Substitutions in a minibinder against a Serratia tail fiber assembly protein

The target is a tail fiber assembly protein from Serratia, possibly a single domain of it: MMAYKFSAKTNSFYPAAMLEDYRQAGTLPDDLIDTDEEEYRTYTATPPVGKVRGANEHGAPAWVIPPPPTQEQLEMAALLEKNRRTEEAEAYIAPLARAEKYDIATPEERGLLVSWEKYSVQLSRIKPEAAPDIDWPQPPQ

The starting design is a helical minibinder of 72 residues: SIDSFFYYLFYQIKEAEPGGEKGLEQLEKQYEKQAKEVEKELKNKKEKRIAEFYKIVFKVLLEQAKKKVKAQ

Backbone model:
């Protein structure tokens, strides 16, 4: 029996009985349309795989393909991951390099040092601008 | 098809944030399971490289969401 309205601007349903409360709070959208119980039930349920709730060209709820991440978001993510991996590599290298410097490194430690230093060089060559097509090197084990 | 799957996962982080760290951890486990299934169907090195990057993007965004929820 309860009627709901939908706002494309907020991508949300509003109980018709509570519109005055939203208006007094200053959060009532100006693009509300009527929806029926079936629309409300459909578009508040779990979306189909690969879809999200959005609005069609008439302002009604619909299942839409989500927008892709922007290139700026991809490049920022690549830069953050490059920095995270570089800091990790430096943390492994520092004690291994000291052990080698003072001639107390084990054969295993020397091998790890070489592996981490090569990995760090490969990281330095990553260009975040090439996201999402980046060939990330594998860290040593 | 593959692009739609990975783009959908970006929106799932927003939907899981009200559940706090536990909600975000559940999303992470679900993502790992679903990503393994999609990766079995990838056909060439370019698709595999792009899929690997989207896993990285998801992980970065998930960690930012975890920090945001924890700070509140």
């Amino acid at each position: 029996m309860m009627a709901y309205k939908f706002s494309a601007k907020t991508n949300s349903f509003y109980p018709a009985a509570m519109l005055e409360d939203y208006r007094q709070a200053g959060t009532l959208p100006d693009d509300l349309i009527d929806t029926d119980e079936e629309e409300y039930r459909t578009y508040t349920a779990t979306p189909p795989v690969g879809k999200v709730r959005g609005a069609n060209e008439h302002g009604a709820p619909a299942w839409v393909i989500p927008p892709p991440p922007t290139q700026e978001q991809l490049e920022m993510a690549a830069l953050l991951e490059k920095n995270r991996r570089t800091e990790e590599a430096e943390a492994y290298i520092a004690p291994l390099a000291r052990a080698e410097k003072y001639d107390i490194a084990t054969p295993e430690e020397r091998g790890l040092l070489v592996s981490w230093e090569k990995y760090s060089v490969q990281l330095s060559r990553i260009k975040p601008e090439a996201a999402p097509d980046i060939d990330w090197p594998q860290p040593p084990q | 098809s593959i692009d739609s799957f990975f783009y959908y996962l970006f929106y799932q982080i927003k939907e899981a944030e009200p559940g706090g760290e536990k909600g975000l951890e559940q999303l992470e486990k679900q993502y790992e399971k679903q990503a393994k299934e999609v990766e079995k169907e990838l056909k060439n090195k370019k698709e595999k490289r792009i899929a690997e990057f989207y896993k990285i993007v998801f992980k970065v965004l998930l960690e930012q969401a975890k920090k945001k929820v924890k700070a509140q």

The site on the target has a helical part running from Q73 to R85, which mixes small and nonpolar residues (L74, M76, A77, A78, L80) with charged ones (E81, R84, R85). Beside it lie the proline-rich loop from I65 to P69, the short G50 to V52 segment, and the loop from P132 to W136, which carries the acidic D133 and D135.

All structures here are models, and the effect of each substitution on binding is computed rather than measured. Each round alters the running best and is compared with it. The first running best is the starting design, which cannot be placed reliably on the target.

Round 1 combines Y7W/R49A, and predicted affinity is lower. The pair enlarges an aromatic residue in the binder's first helix and removes a positive charge from its third. Neither version has a dependable binding position, so contacts cannot explain the loss, and it cannot be assigned to either substitution.

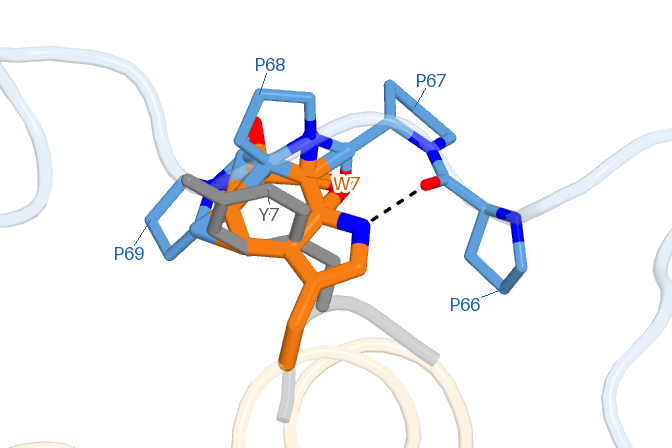
Y7W near target P66, P67, P68 and P69, with the old side chain in gray, the new one in orange and target residues in blue. Here and below, any dashes link polar atoms that lie close in one sampled model; the text goes by what most predictions agree on, which may be fewer bonds.

In round 2, Y7W/F53W is predicted to impair binding. Tryptophan adds bulk to both the first and third helices, and the placement stays uncertain. Y7W is common to both pairs so far, but without a test of it alone its share is unknown.

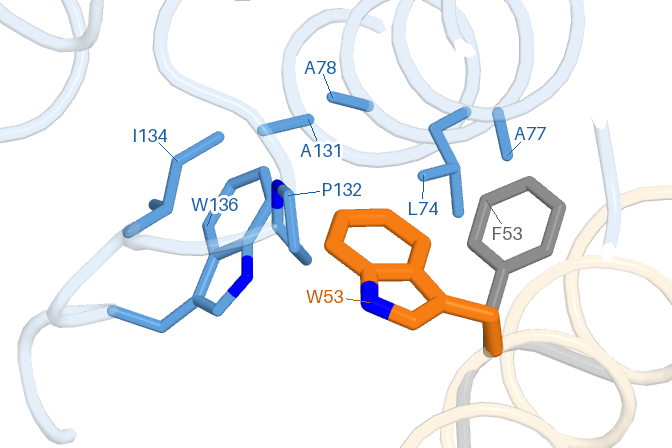
F53W near target L74, A77, A78, P132 and W136, with the old binder overlaid on the new pose.

Round 3 tests F53Y alone, which gives a poorer predicted binder. Tyrosine keeps the ring and adds a polar hydroxyl, but there is no settled interface from which to read the cause.

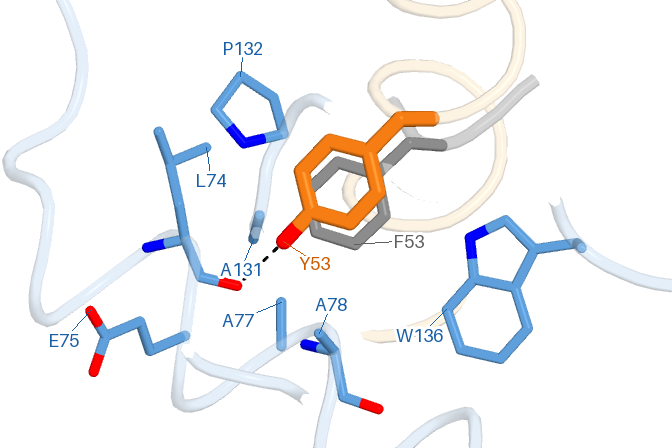
F53Y with target L74, E75, A77, A78, P132 and W136.

Q34E, in round 4, is predicted to be harmless. It replaces an amide with an acid of similar size in the binder's second helix. The binder still has no firm position, and the substitution is not kept.

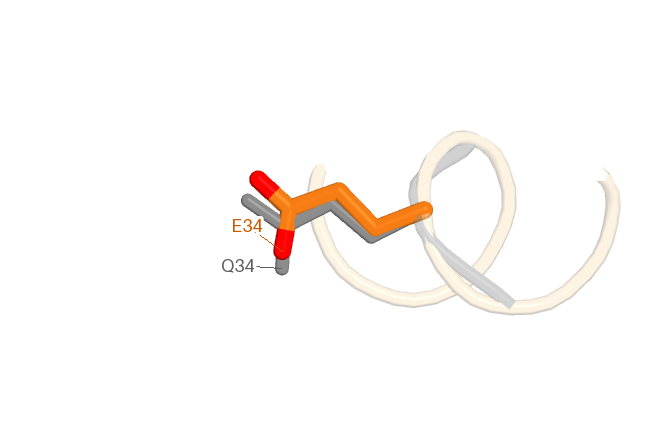
Q34E, with the old binder overlaid on the new pose and no target residue close enough to draw.

With F53I in round 5, the design is expected to be a weaker binder. Isoleucine is hydrophobic like phenylalanine, but smaller and branched near the backbone. The complex is again too uncertain to show why it fares worse.

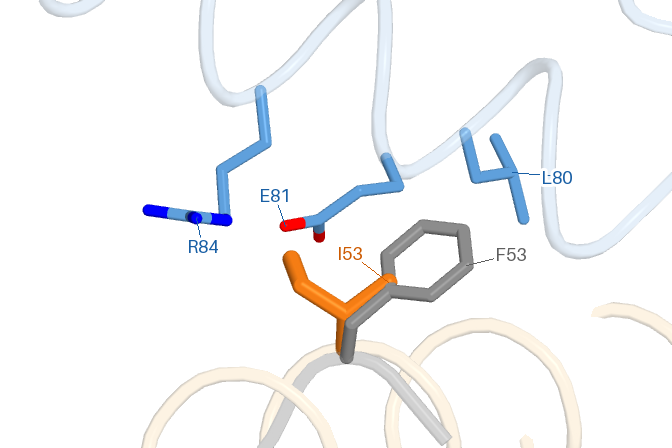
F53I near target L80, E81 and R84, with the old binder overlaid on the new pose.

Round 6 makes K59E, and predicted affinity is about the same. Reversing this charge in the third helix leaves the binding position unresolved, so the result says little about the charge a docked binder would need here. The starting design remains the running best.

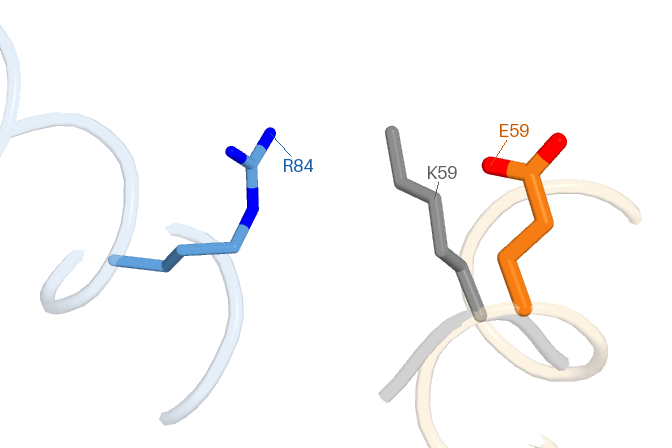
K59E with target R84.

In round 7, L61F is predicted to improve binding. The design now takes a defined position, with the new phenylalanine of its third helix resting against target Q73 and M76. An aromatic ring offers a broader, more rigid face than leucine and pairs well with methionine, which may help fix the binder on the target helix. L61F is carried forward.

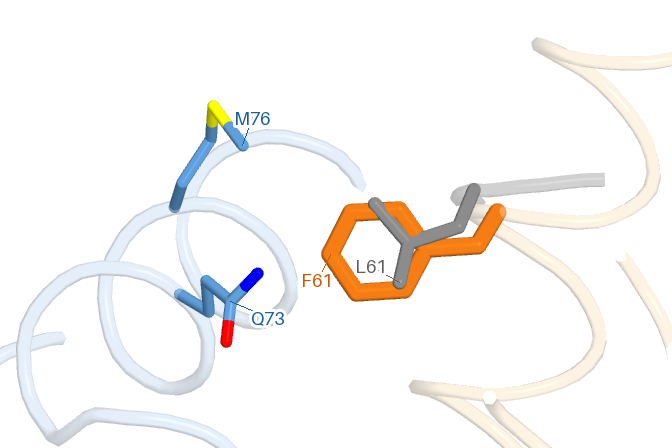
L61F with target Q73 and M76.

Round 8 tries F53W on this new background, and it is predicted to be harmful. In the running best, binder F53 sits among target L74, A78, A131 and P132, between the helix and the neighboring loop. With tryptophan the defined placement disappears, possibly because the larger ring does not fit that space.

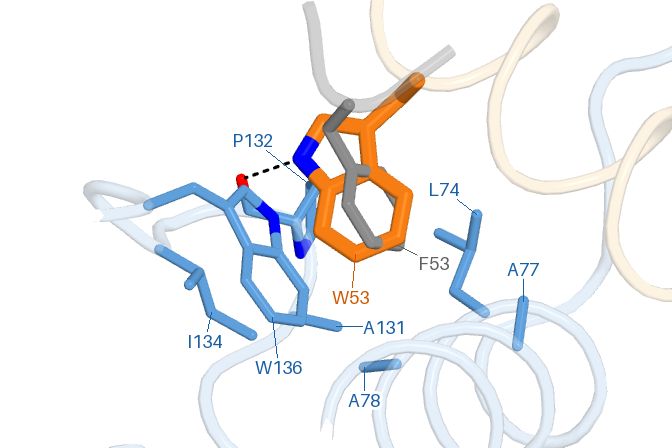
F53W with target L74, A77, A78, A131, P132, I134 and W136.

Round 9 pairs D3F/R49N and yields a better predicted binder. Binder position 3, in a loop, has no lasting contact with the target before or after. Binder R49 forms a salt bridge with target D133 and lies against D135, whereas the asparagine only grazes I134 and D135. Elsewhere, binder V57 gains contact with target L74. The salt bridge thus appears dispensable, although neither substitution can be credited separately. Both enter the running best.

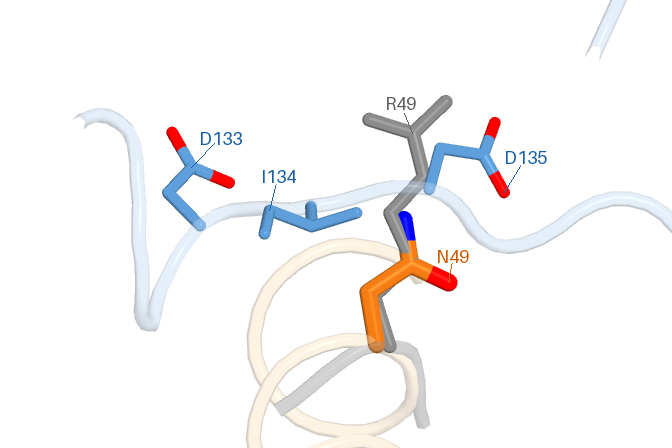
R49N with target D133, I134 and D135.

After F53A in round 10, predicted affinity is higher. The phenylalanine contacts target L74, A78, A131, P132 and W136, and alanine keeps only P132. New contacts form along the third helix, however: binder K45 meets target D135, binder I50 meets target P132, and binder E52 makes a salt bridge with target R85. A very small side chain may let this helix settle more favorably against the target. That would fit the poorer results with tryptophan, tyrosine and isoleucine, though the last two were tested only on the undocked starting design. F53A is retained.

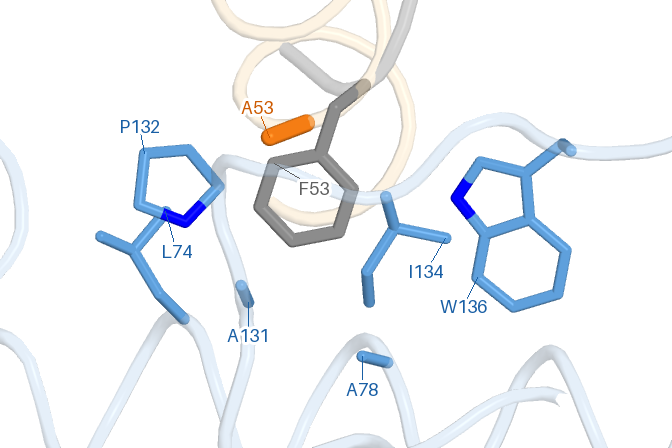
F53A with target L74, A78, A131, P132, I134 and W136.

Round 11 introduces Y8D, and the design is expected to be a much weaker binder. The tyrosine, in the first helix, lies against target G50 and K51, while aspartate only brushes these and P66. Binder Y7 also loses target P67 and binder F10 loses target Q73, although binder Y11 gains target V52. Glycine leaves backbone exposed for a flat ring to cover. A charged carboxylate is probably a poor replacement, even with a target lysine nearby.

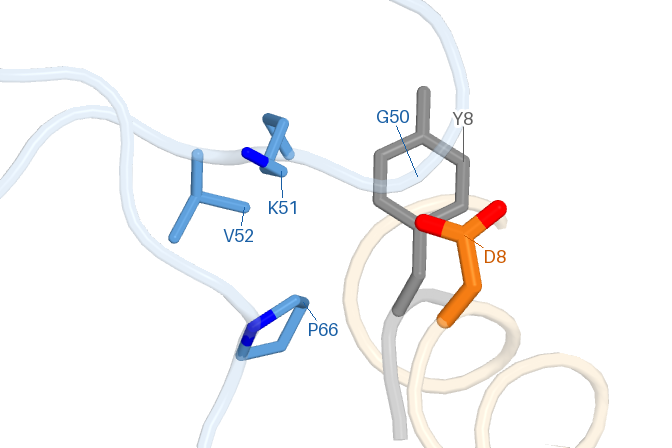
Y8D with target G50, K51, V52 and P66.

Y11N, in round 12, is predicted to leave binding essentially unchanged. The tyrosine in the first helix rests on target P66 and P67. Asparagine keeps the P66 contact and hydrogen bonds to the backbone of P67, while binder Y8 gains target P66 and binder V57 gains target Q73. These gains plausibly offset the lost ring. The running best keeps Y11.

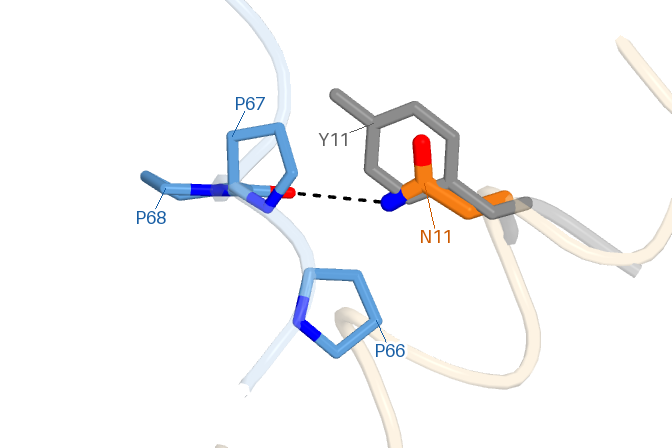
Y11N with target P66, P67 and P68.

In round 13, I50K is expected to give a stronger binder. The isoleucine in the third helix lies against target P132, which lysine hardly reaches. The gains appear in the first helix, where binder F6, Y7 and Y11 pick up target P69, I65 and V52 respectively, while Y11 loses P67. Lysine forms no salt bridge, so its own contacts do not explain the result, and a small shift of the whole binder may be responsible. I50K is carried forward.

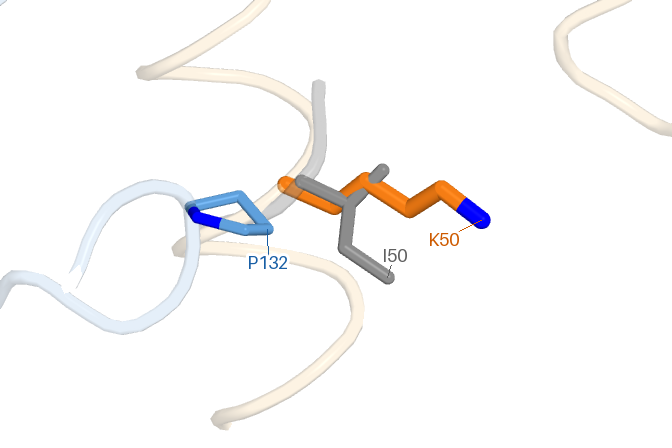
I50K with target P132.

Round 14 tests V57A, with little change in predicted affinity. The valine in the third helix contacts target P69, L74 and A77, and alanine makes only marginal contact with L74 and A77. Binder F6 loses target P69 and binder Y7 loses target I65 and P69, while binder Y8 gains target P66. The contacts do not explain why this thinner packing is tolerated. V57 stays in the running best.

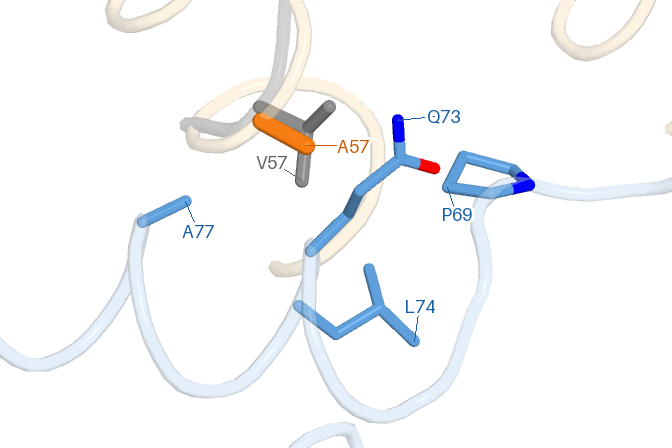
V57A with target P69, Q73, L74 and A77.

In round 15, K14Q/K22E is predicted to be neutral. Binder K14, in the first helix, just reaches target Q73, and glutamine makes a hydrogen bond to it. Position 22, in the second helix, stays clear of the target. The new bond may merely replace bonds to water, but its effect is not isolated. The pair is not adopted.

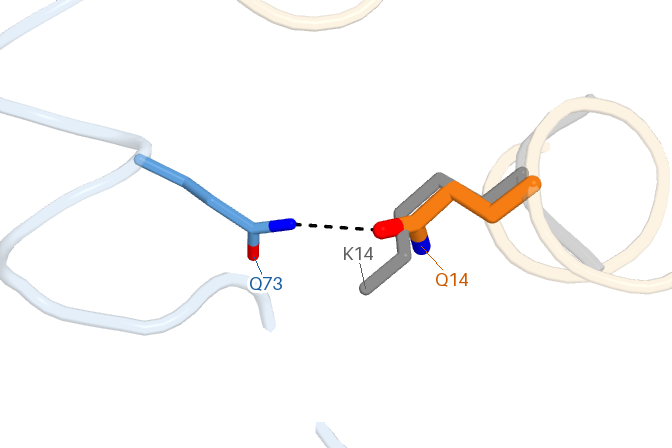
K14Q with target Q73.

Round 16 makes Y8E, which is predicted to impair binding. Glutamate keeps the tyrosine's contact with target G50, but binder F6 and F10 lose target P69 and binder Y7 loses target I65. Binder Y11 gains packing and a backbone hydrogen bond with target P67, and binder N49 gains target I134, apparently without making up the difference. As with aspartate, an acid in place of this ring seems to loosen the first helix's hold on the proline-rich loop. Y8 is kept.

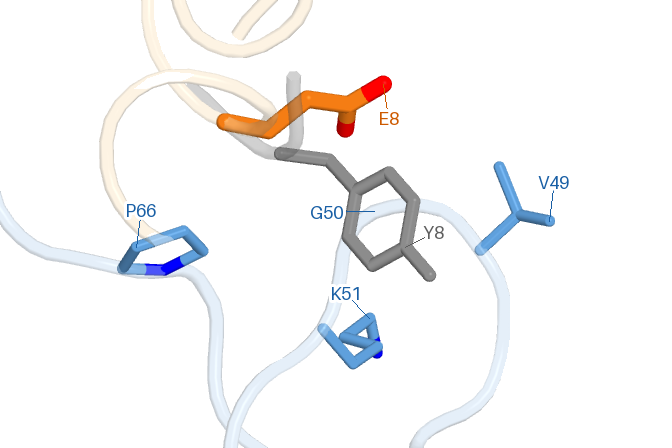
Y8E with target V49, G50, K51 and P66.

The best design overall carries D3F/R49N/I50K/F53A/L61F. It has a confidently modelled interface and is a far better predicted binder than the start. Its sequence is: SIFSFFYYLFYQIKEAEPGGEKGLEQLEKQYEKQAKEVEKELKNKKEKNKAEAYKIVFKVFLEQAKKKVKAQ

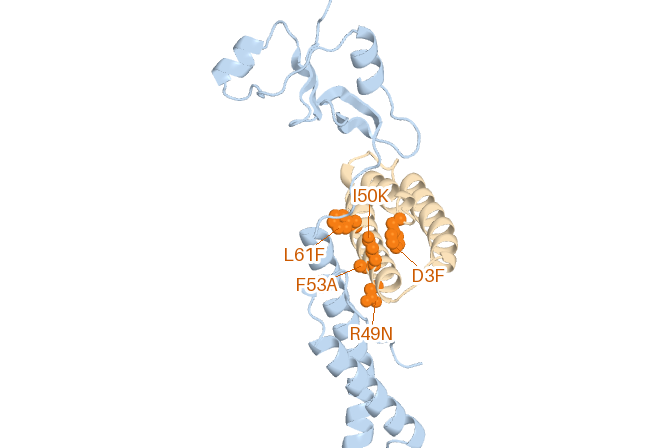
The whole final complex, with the target in pale blue, the binder in pale orange and side chains that differ from the start as orange spheres.

Against this target, the predictions favor an aromatic first helix. Binder Y7 runs along target I65 to P69, binder F6 and F10 cover target P69, and binder Y8 lies on target G50. Of these, position 8 has the most direct evidence, since both acidic replacements lower predicted affinity. Binder Y11 contacts target V52 and P66 but can give way to asparagine.

In the third helix, the predictions favor phenylalanine at 61, against target Q73 and M76, and alanine at 53, beside target P132. Binder Y54, I56, V57 and V60 supply a largely nonpolar face for target P69, L74, M76, A77, L80 and W136, with alanine tolerated at 57. Lysine is preferred to isoleucine at 50. Binder K45, E52 and K59 form modelled salt bridges with target D135, R85 and E81 respectively, although K59 also lies near the like-charged target R84 and none was tested in a docked design. The predictions argue against acids at binder position 8 and large side chains at 53, and against judging a side chain only by the contacts it makes itself.